# Reading a tryptophan-centred, charge-ringed surface: a small helical binder against a winged helix-turn-helix domain

## The chemical problem

The target is a winged helix-turn-helix domain-containing protein from *Pseudomonas*, from a family best known for binding DNA. The site poses a mixed problem. Two aromatic residues, Tyr6 and Trp61, offer greasy surface, while Asp7, Arg58, Asp64 and Arg65 surround them with charges of both signs. A binder has to cover the first without leaving the second unanswered.

Target sequence: MPVPTYDQFIEPILRFLAAHPEGAIAGEAHEAAAVTLGLSEAQRQETISSGQATYKSRSGWAHDRVRSMNPTF

The binder is an 85-residue helical protein.

Starting design: MSRRDRRRARRLIVRIFDAAERLKGASRAALRRAIRRLARATLRDLGISDADIERLTTYITELARSGRPVDEIMDASYDAILALF

This is the structural model for those sequences.
């Protein structure tokens, strides 16, 4: 099954950041989203051309999207 | 490149591809003009030359029209910005 799309990462990122008003480390938000979306080991291993994991790239852009909606995140 | 500058670059990429989605069906020229306007607003402040902004605008316009997944073209666009520093 393909890695979830960028759009599908937005809600779990938003939910994590809302649950951590004290602040959170970006990697924690991205991993929480991966857990919520139920990524398999194969999905976690998929990489983009730069060598970065696809799910980390997609969750990173979703995180930036959420920050553009509410800069306090 | 500073952490602040990297955040500005990523924010620019998000804005560009939001604009590209809103401009579905518009001409290549209209899309290019929107991308150029957004790129100039941020990249001049970061010290990028107008010539480099034009090359970047052309490249990103081609990416936006490629039909690739949006996160792939965001990554490619961001890498192209980093290459200017």
């Amino acid at each position: 099954m393909p890695v979830p799309t960028y759009d599908q990462f937005i809600e779990p990122i938003l939910r994590f950041l809302a649950a951590h008003p004290e602040g959170a480390i970006a990697g924690e938000a991205h991993e929480a989203a991966a857990v919520t979306l139920g990524l398999s080991e194969a999905q976690r291993q998929e990489t983009i051309s730069s060598g970065q994991a696809t799910y980390k790239s997609r969750s990173g852009w979703a995180h930036d999207r959420v920050r553009s909606m509410n800069p306090t995140f | 490149m500073s952490r602040r500058d990297r955040r500005r670059a990523r924010r620019l990429i998000v804005r560009i591809f939001d604009a590209a989605e809103r401009l579905k069906g518009a001409s290549r020229a209209a899309l290019r003009r929107a991308i150029r306007r957004l790129a100039r607003a941020t990249l001049r402040d970061l010290g990028i030359s107008d010539a480099d902004i034009e090359r970047l605008t052309t490249y990103i316009t081609e990416l936006a029209r490629s039909g690739r997944p949006v996160d792939e073209i965001m990554d490619a666009s961001y890498d192209a910005i980093l290459a200017l520093f």

Its helices 1 and 4 make the modelled contacts. On helix 1, Ile13 and Val14 lie against the target's Trp61, Arg10 pairs with Asp64, and Asp18 pairs with Arg65. On helix 4, Val70 and Met74 cover Tyr6, Asp71 pairs with Arg58, Asp75 hydrogen-bonds to Ser57 and Trp61, and Tyr78 rests on Trp61.

Structures and effects alike are computed, not measured: each effect comes from comparing how a structure prediction model rates the interfaces. Whether any of these designs binds in reality is unknown. Each variant is built on the baseline, the best design so far, and replaces it only if predicted to be better.

## The end of helix 4 and its surroundings

The first variant is Glu62Arg + Tyr78Phe + Asp79Ala + Leu82Ala. Of the four original residues, only Tyr78 touches the target, resting on Trp61; Glu62 sits on helix 3, the others on helix 4. As a result of these changes, predicted affinity increases, and the variant becomes the baseline. Phe78 keeps the contact with Trp61, presumably because the aromatic ring matters more there than the hydroxyl. The other three new residues touch nothing on the target, so the contacts do not show which change brings the gain.

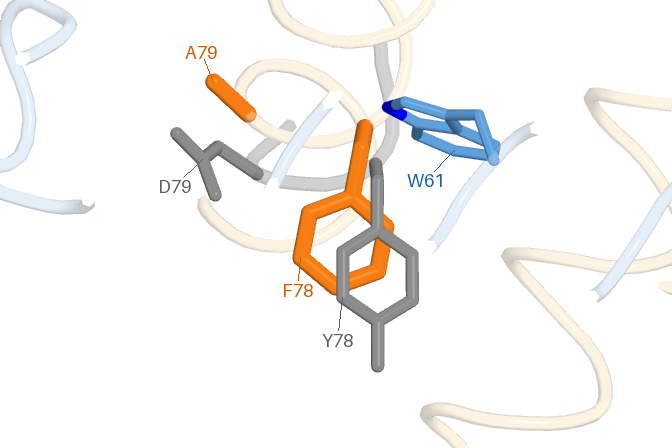
Tyr78Phe and Asp79Ala near the target's Trp61, with old side chains in gray, new ones in orange and the target in blue. In every panel, a dashed line is a polar contact in that particular model; the text follows the consensus of the predictions, so the two can differ.

## Helix 1 against Trp61, Asp64 and Arg65

Arg10Ile + Val14Gln alters two neighbours on helix 1. Arg10 lies on Trp61 and forms a salt bridge with Asp64; Val14 packs against Trp61, Asp64 and Arg65. Predicted binding deteriorates sharply versus the baseline. The model no longer places the complex with confidence, so no new contacts can be read. A likely factor is that isoleucine has no charge to offer Asp64.

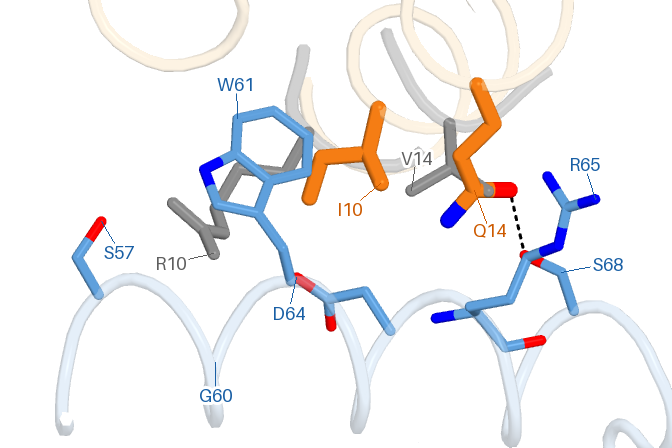
Arg10Ile and Val14Gln, shown with the target's Ser57, Gly60, Trp61, Asp64, Arg65 and Ser68.

Val14Lys + Asp75Tyr touches both helices. Val14 makes the contacts just described, while Asp75, on helix 4, hydrogen-bonds to Ser57 and Trp61. The pair is worth a look, because it is predicted to impair binding badly. Again the pose is too uncertain to interpret. One plausible cause is that Lys14 brings a positive charge close to the target's Arg65, where valine brought none.

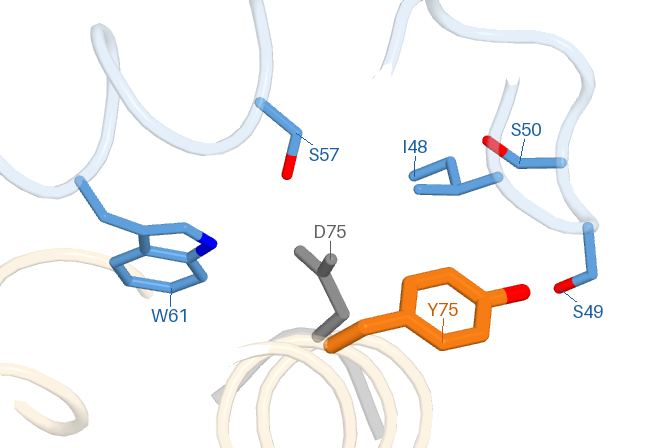
Asp75Tyr laid onto the earlier design's pose, with the target's Ile48, Ser49, Ser50, Ser57 and Trp61.

Arg10Gln + Ile13Val + Asp18Arg + Asp75Phe reaches further along the interface. Besides the roles of Arg10 and Asp75, it alters Ile13, which packs on Trp61, and Asp18, which forms a salt bridge with Arg65. The combination is a large predicted loss for binding, and no reliable arrangement emerges. Asp18Arg probably contributes, since it sets arginine against arginine, but four changes made together cannot be ranked.

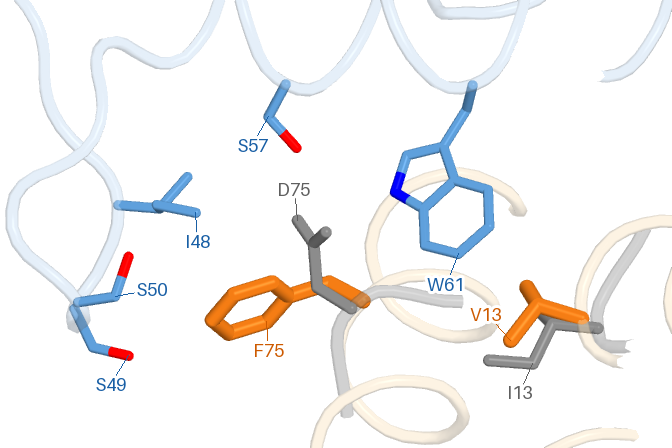
Ile13Val and Asp75Phe laid onto the earlier design's pose, with the target's Ile48, Ser49, Ser50, Ser57 and Trp61.

## Both helices around the aromatic pair

Ile13Val + Val14Asn + Asp71Asn + Met74Phe changes two residues on each helix. Ile13 and Val14 face Trp61; Asp71 touches Tyr6 and Arg58 and forms a salt bridge with the latter; Met74 covers both Tyr6 and Trp61. When these changes are introduced, the complex with the target is predicted to be much weaker. Its contacts cannot be trusted. Asn71 is close to aspartate in size but uncharged, so losing the ionic partner of Arg58 may be part of the cost.

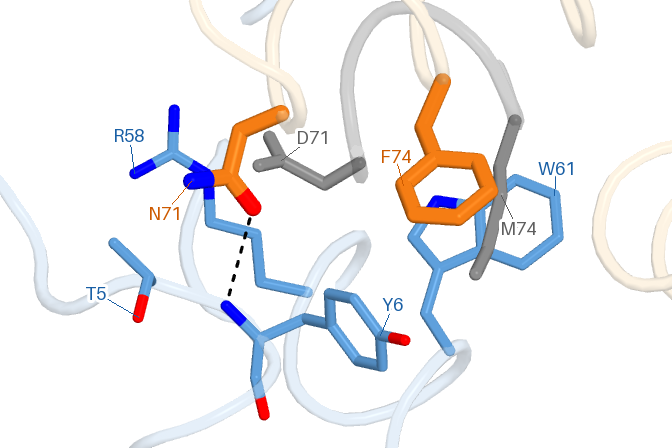
Asp71Asn and Met74Phe, shown with the target's Thr5, Tyr6, Arg58 and Trp61.

Val14Ser + Asp75Tyr returns to a tyrosine at position 75, now with a small polar residue at 14. The baseline has valine against Trp61, Asp64 and Arg65, and aspartate hydrogen-bonded to Ser57 and Trp61. As a result of the two changes, predicted affinity falls steeply, and the model settles on no clear pose. Serine probably gives Trp61 less greasy surface than valine does. Tyr75 now appears in two failing variants, but each time with a polar residue at 14, so its own share stays open.

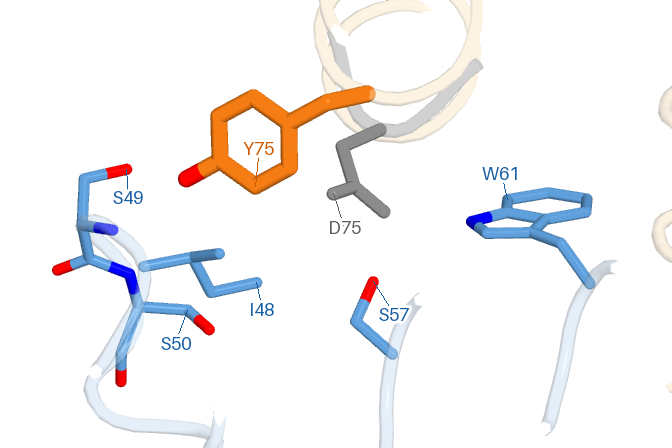
Asp75Tyr laid onto the earlier design's pose, with the target's Ile48, Ser49, Ser50, Ser57 and Trp61.

Arg10Met + Asp18Ser removes a charge at each of two helix 1 positions: the arginine that pairs with Asp64 and the aspartate that pairs with Arg65. Predicted binding deteriorates greatly versus the baseline, with no dependable contacts to examine. Neither methionine nor serine can form a salt bridge, which leaves both target charges without their partners and plausibly accounts for some of the loss.

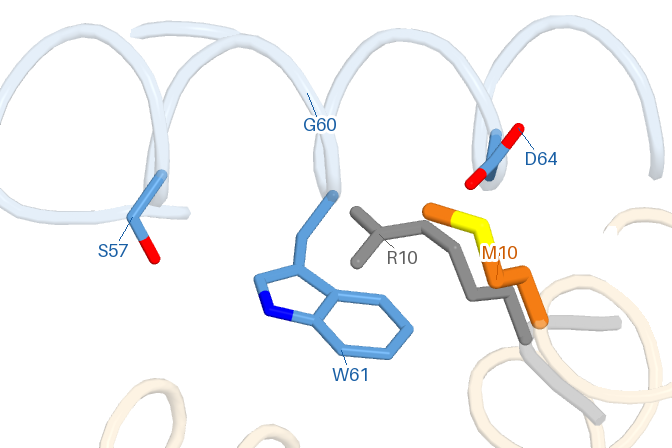
Arg10Met, shown with the target's Ser57, Gly60, Trp61 and Asp64.

Met74Ile + Asp75Lys alters adjacent residues on helix 4, one covering Tyr6 and Trp61, the other hydrogen-bonded to Ser57 and Trp61. The variant is worth a look, because it is predicted to impair binding severely. The interface is not confidently modelled. Lysine reverses the charge of aspartate, which may upset the polar contacts there, though the part played by Ile74 cannot be separated.

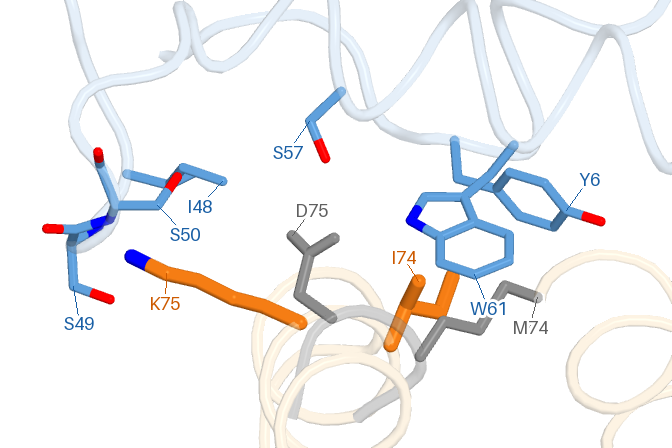
Met74Ile and Asp75Lys laid onto the earlier design's pose, with the target's Tyr6, Ile48, Ser49, Ser50, Ser57 and Trp61.

## The Tyr6 and Asp7 side

Met74Leu is a single change, at the helix 4 residue that spans Tyr6 and Trp61. It is a large predicted loss for binding. Yet Leu74 still touches both aromatics, and the only contact to disappear is that of the binder's Asp71 with Tyr6. Leucine is shorter than methionine and may fill the space less well, but the listed contacts do not explain so large an effect.

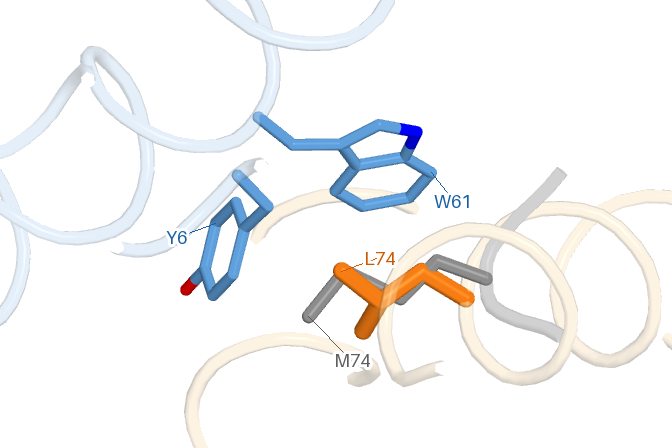
Met74Leu, shown with the target's Tyr6 and Trp61.

Glu21Arg lies on helix 1, where the glutamate has no steady contact with the target. When this change is introduced, the complex is predicted to be much tighter, and the variant becomes the baseline. Arg21 forms a salt bridge with the target's Asp7, a likely source of the gain, since a positive side chain now meets a negative one. Asp71 again loses its contact with Tyr6 but keeps its salt bridge with Arg58, so that lost contact is not decisive by itself.

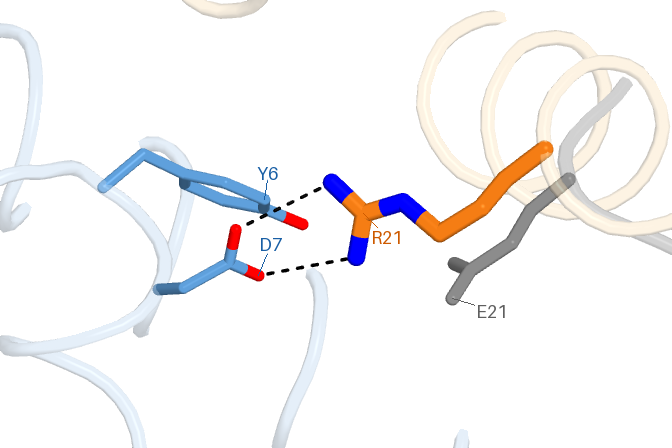
Glu21Arg, shown with the target's Tyr6 and Asp7.

Arg10Thr + Asp71Leu + Met74Ile + Phe78Met spreads over both helices. The old residues supply salt bridges to Asp64 and Arg58, cover for Tyr6 and Trp61, and an aromatic ring on Trp61. As a result of the four changes, predicted affinity drops heavily, and the binding pose becomes unclear. Thr10 and Leu71 carry no charge, so the loss of two ionic pairs probably matters, although the other changes may add to it.

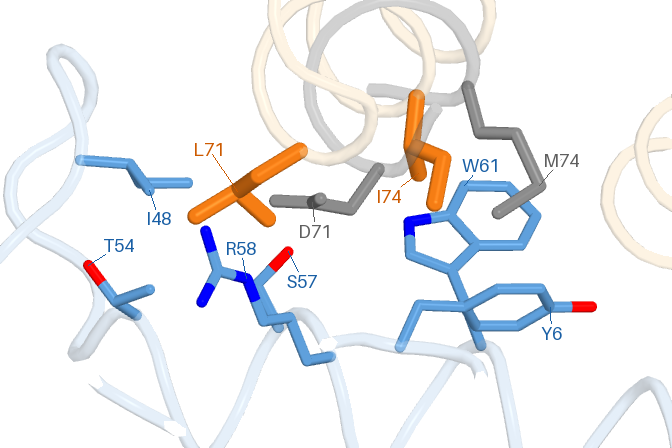
Asp71Leu and Met74Ile laid onto the earlier design's pose, with the target's Tyr6, Ile48, Thr54, Ser57, Arg58 and Trp61.

## Helix 3, away from the contact surface

Ala64Leu enlarges a helix 3 residue that has no steady contact with the target. Predicted binding holds about steady versus the baseline, so the change is not carried forward. Leu64 does not reach the target either, which fits the absence of a clear effect.

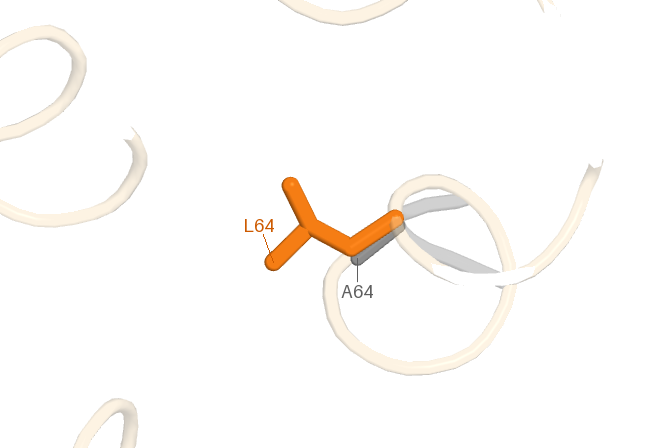
Ala64Leu, with no target residue close enough to be drawn.

## Charges and greasy contacts together

Ile13Ala + Asp18Glu + Arg21Gln + Asp75Glu makes mostly conservative swaps. Ile13 packs on Trp61, Asp18 pairs with Arg65, Arg21 pairs with Asp7, and Asp75 hydrogen-bonds to Ser57 and Trp61. The set is worth a look, because it is predicted to impair binding strongly. Ala13 still meets Trp61 and Glu18 still pairs with Arg65. Glu75 keeps its hydrogen bond to Trp61 and gains packing on Ile48 and Trp61, but loses Ser57. Gln21 loses Asp7 altogether, a probable contributor because glutamine is uncharged.

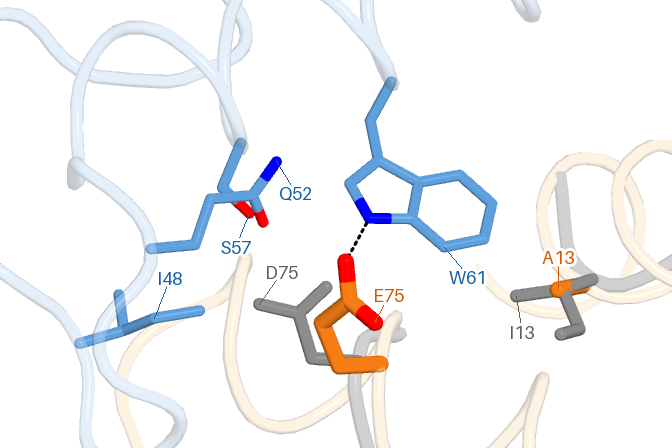
Ile13Ala and Asp75Glu, shown with the target's Ile48, Gln52, Ser57 and Trp61.

Ile13Thr + Met74Glu puts polar groups at two greasy positions: Ile13, against Trp61, and Met74, against Tyr6 and Trp61. The pair is a large predicted loss for binding, and the model finds no firm placement. A charged glutamate is probably a poor substitute for methionine beside two aromatic residues, though threonine may share the blame.

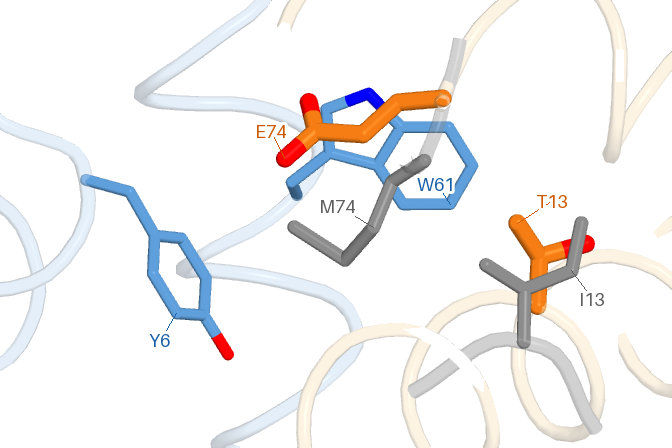
Ile13Thr and Met74Glu, shown with the target's Tyr6 and Trp61.

Asp71Gln tests the helix 4 partner of Arg58 alone. Aspartate both touches that arginine and forms a salt bridge with it. When glutamine is introduced, the complex with the target is predicted to be much weaker. Gln71 still packs on Arg58, but the salt bridge is gone, which suggests that charge, and not contact alone, is what counts here. Asp18 also loses its packing on Arg65 while keeping its salt bridge.

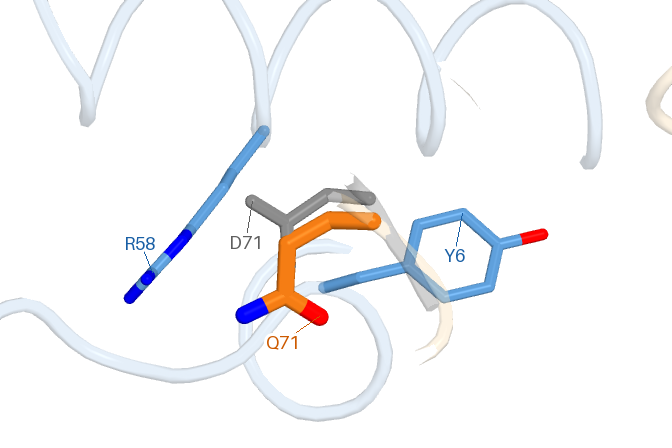
Asp71Gln, shown with the target's Tyr6 and Arg58.

Ile13Phe + Asp71Asn pairs a larger side chain facing Trp61 with an uncharged one facing Arg58. As a result, predicted affinity decreases markedly, and no trustworthy pose remains. The missing charge at 71 is a reasonable suspect, as with glutamine; whether Phe13 is also too bulky cannot be told from this pair.

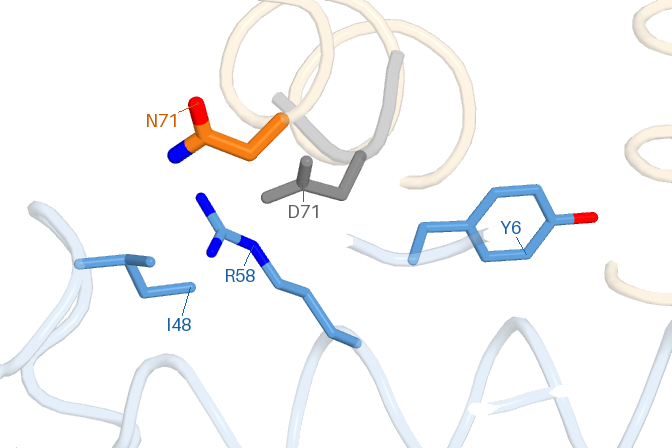
Asp71Asn laid onto the earlier design's pose, with the target's Tyr6, Ile48 and Arg58.

## Support behind the interface

Phe17Ile + Ala64Leu joins a helix 1 change to the helix 3 change already seen alone. Neither Phe17 nor Ala64 steadily touches the target. Predicted binding improves over the baseline, and both changes are carried forward. Ile17 and Leu64 make no target contact, so any benefit must be indirect. Because Ala64Leu alone has little effect, the gain points to Phe17Ile or to the two acting together; the contacts do not say how.

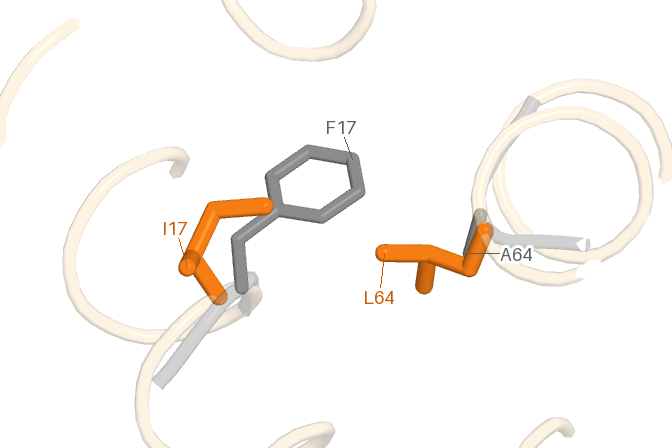
Phe17Ile and Ala64Leu, with no target residue close enough to be drawn.

This last variant is the best design overall, predicted to bind much more strongly than the starting one.

Final design: MSRRDRRRARRLIVRIIDAARRLKGASRAALRRAIRRLARATLRDLGISDADIERLTTYITRLLRSGRPVDEIMDASFAAIAALF

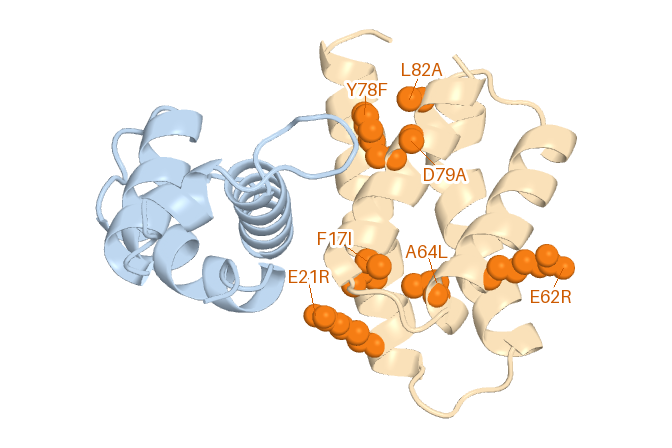
The whole final complex, with the target in pale blue, the binder in pale orange, and the side chains that differ from the start as orange spheres.

## What this target wants from a binder

The predictions favor matching each charge on the target with its opposite. Asp71 facing Arg58 is the best-supported case, since an uncharged replacement fails even alone. Arg21 facing Asp7 is the clearest gain. Arg10 for Asp64 and an acid at 18 for Arg65 fit the same pattern, though they are tested only in combinations.

Around Tyr6 and Trp61, the predictions favor greasy side chains of the right shape. Met74 is the safest choice, as even leucine alone is costly. Ile13 and Val14 are best kept, with polar residues at 14 avoided, and an aromatic residue suits position 78. Asp75 is also best retained: every replacement tried there accompanies a loss, though never alone. Val70, which covers Tyr6, is untested.

Positions without target contact still deserve attention, as 17 and 64 show, but their effects are harder to foresee from contacts.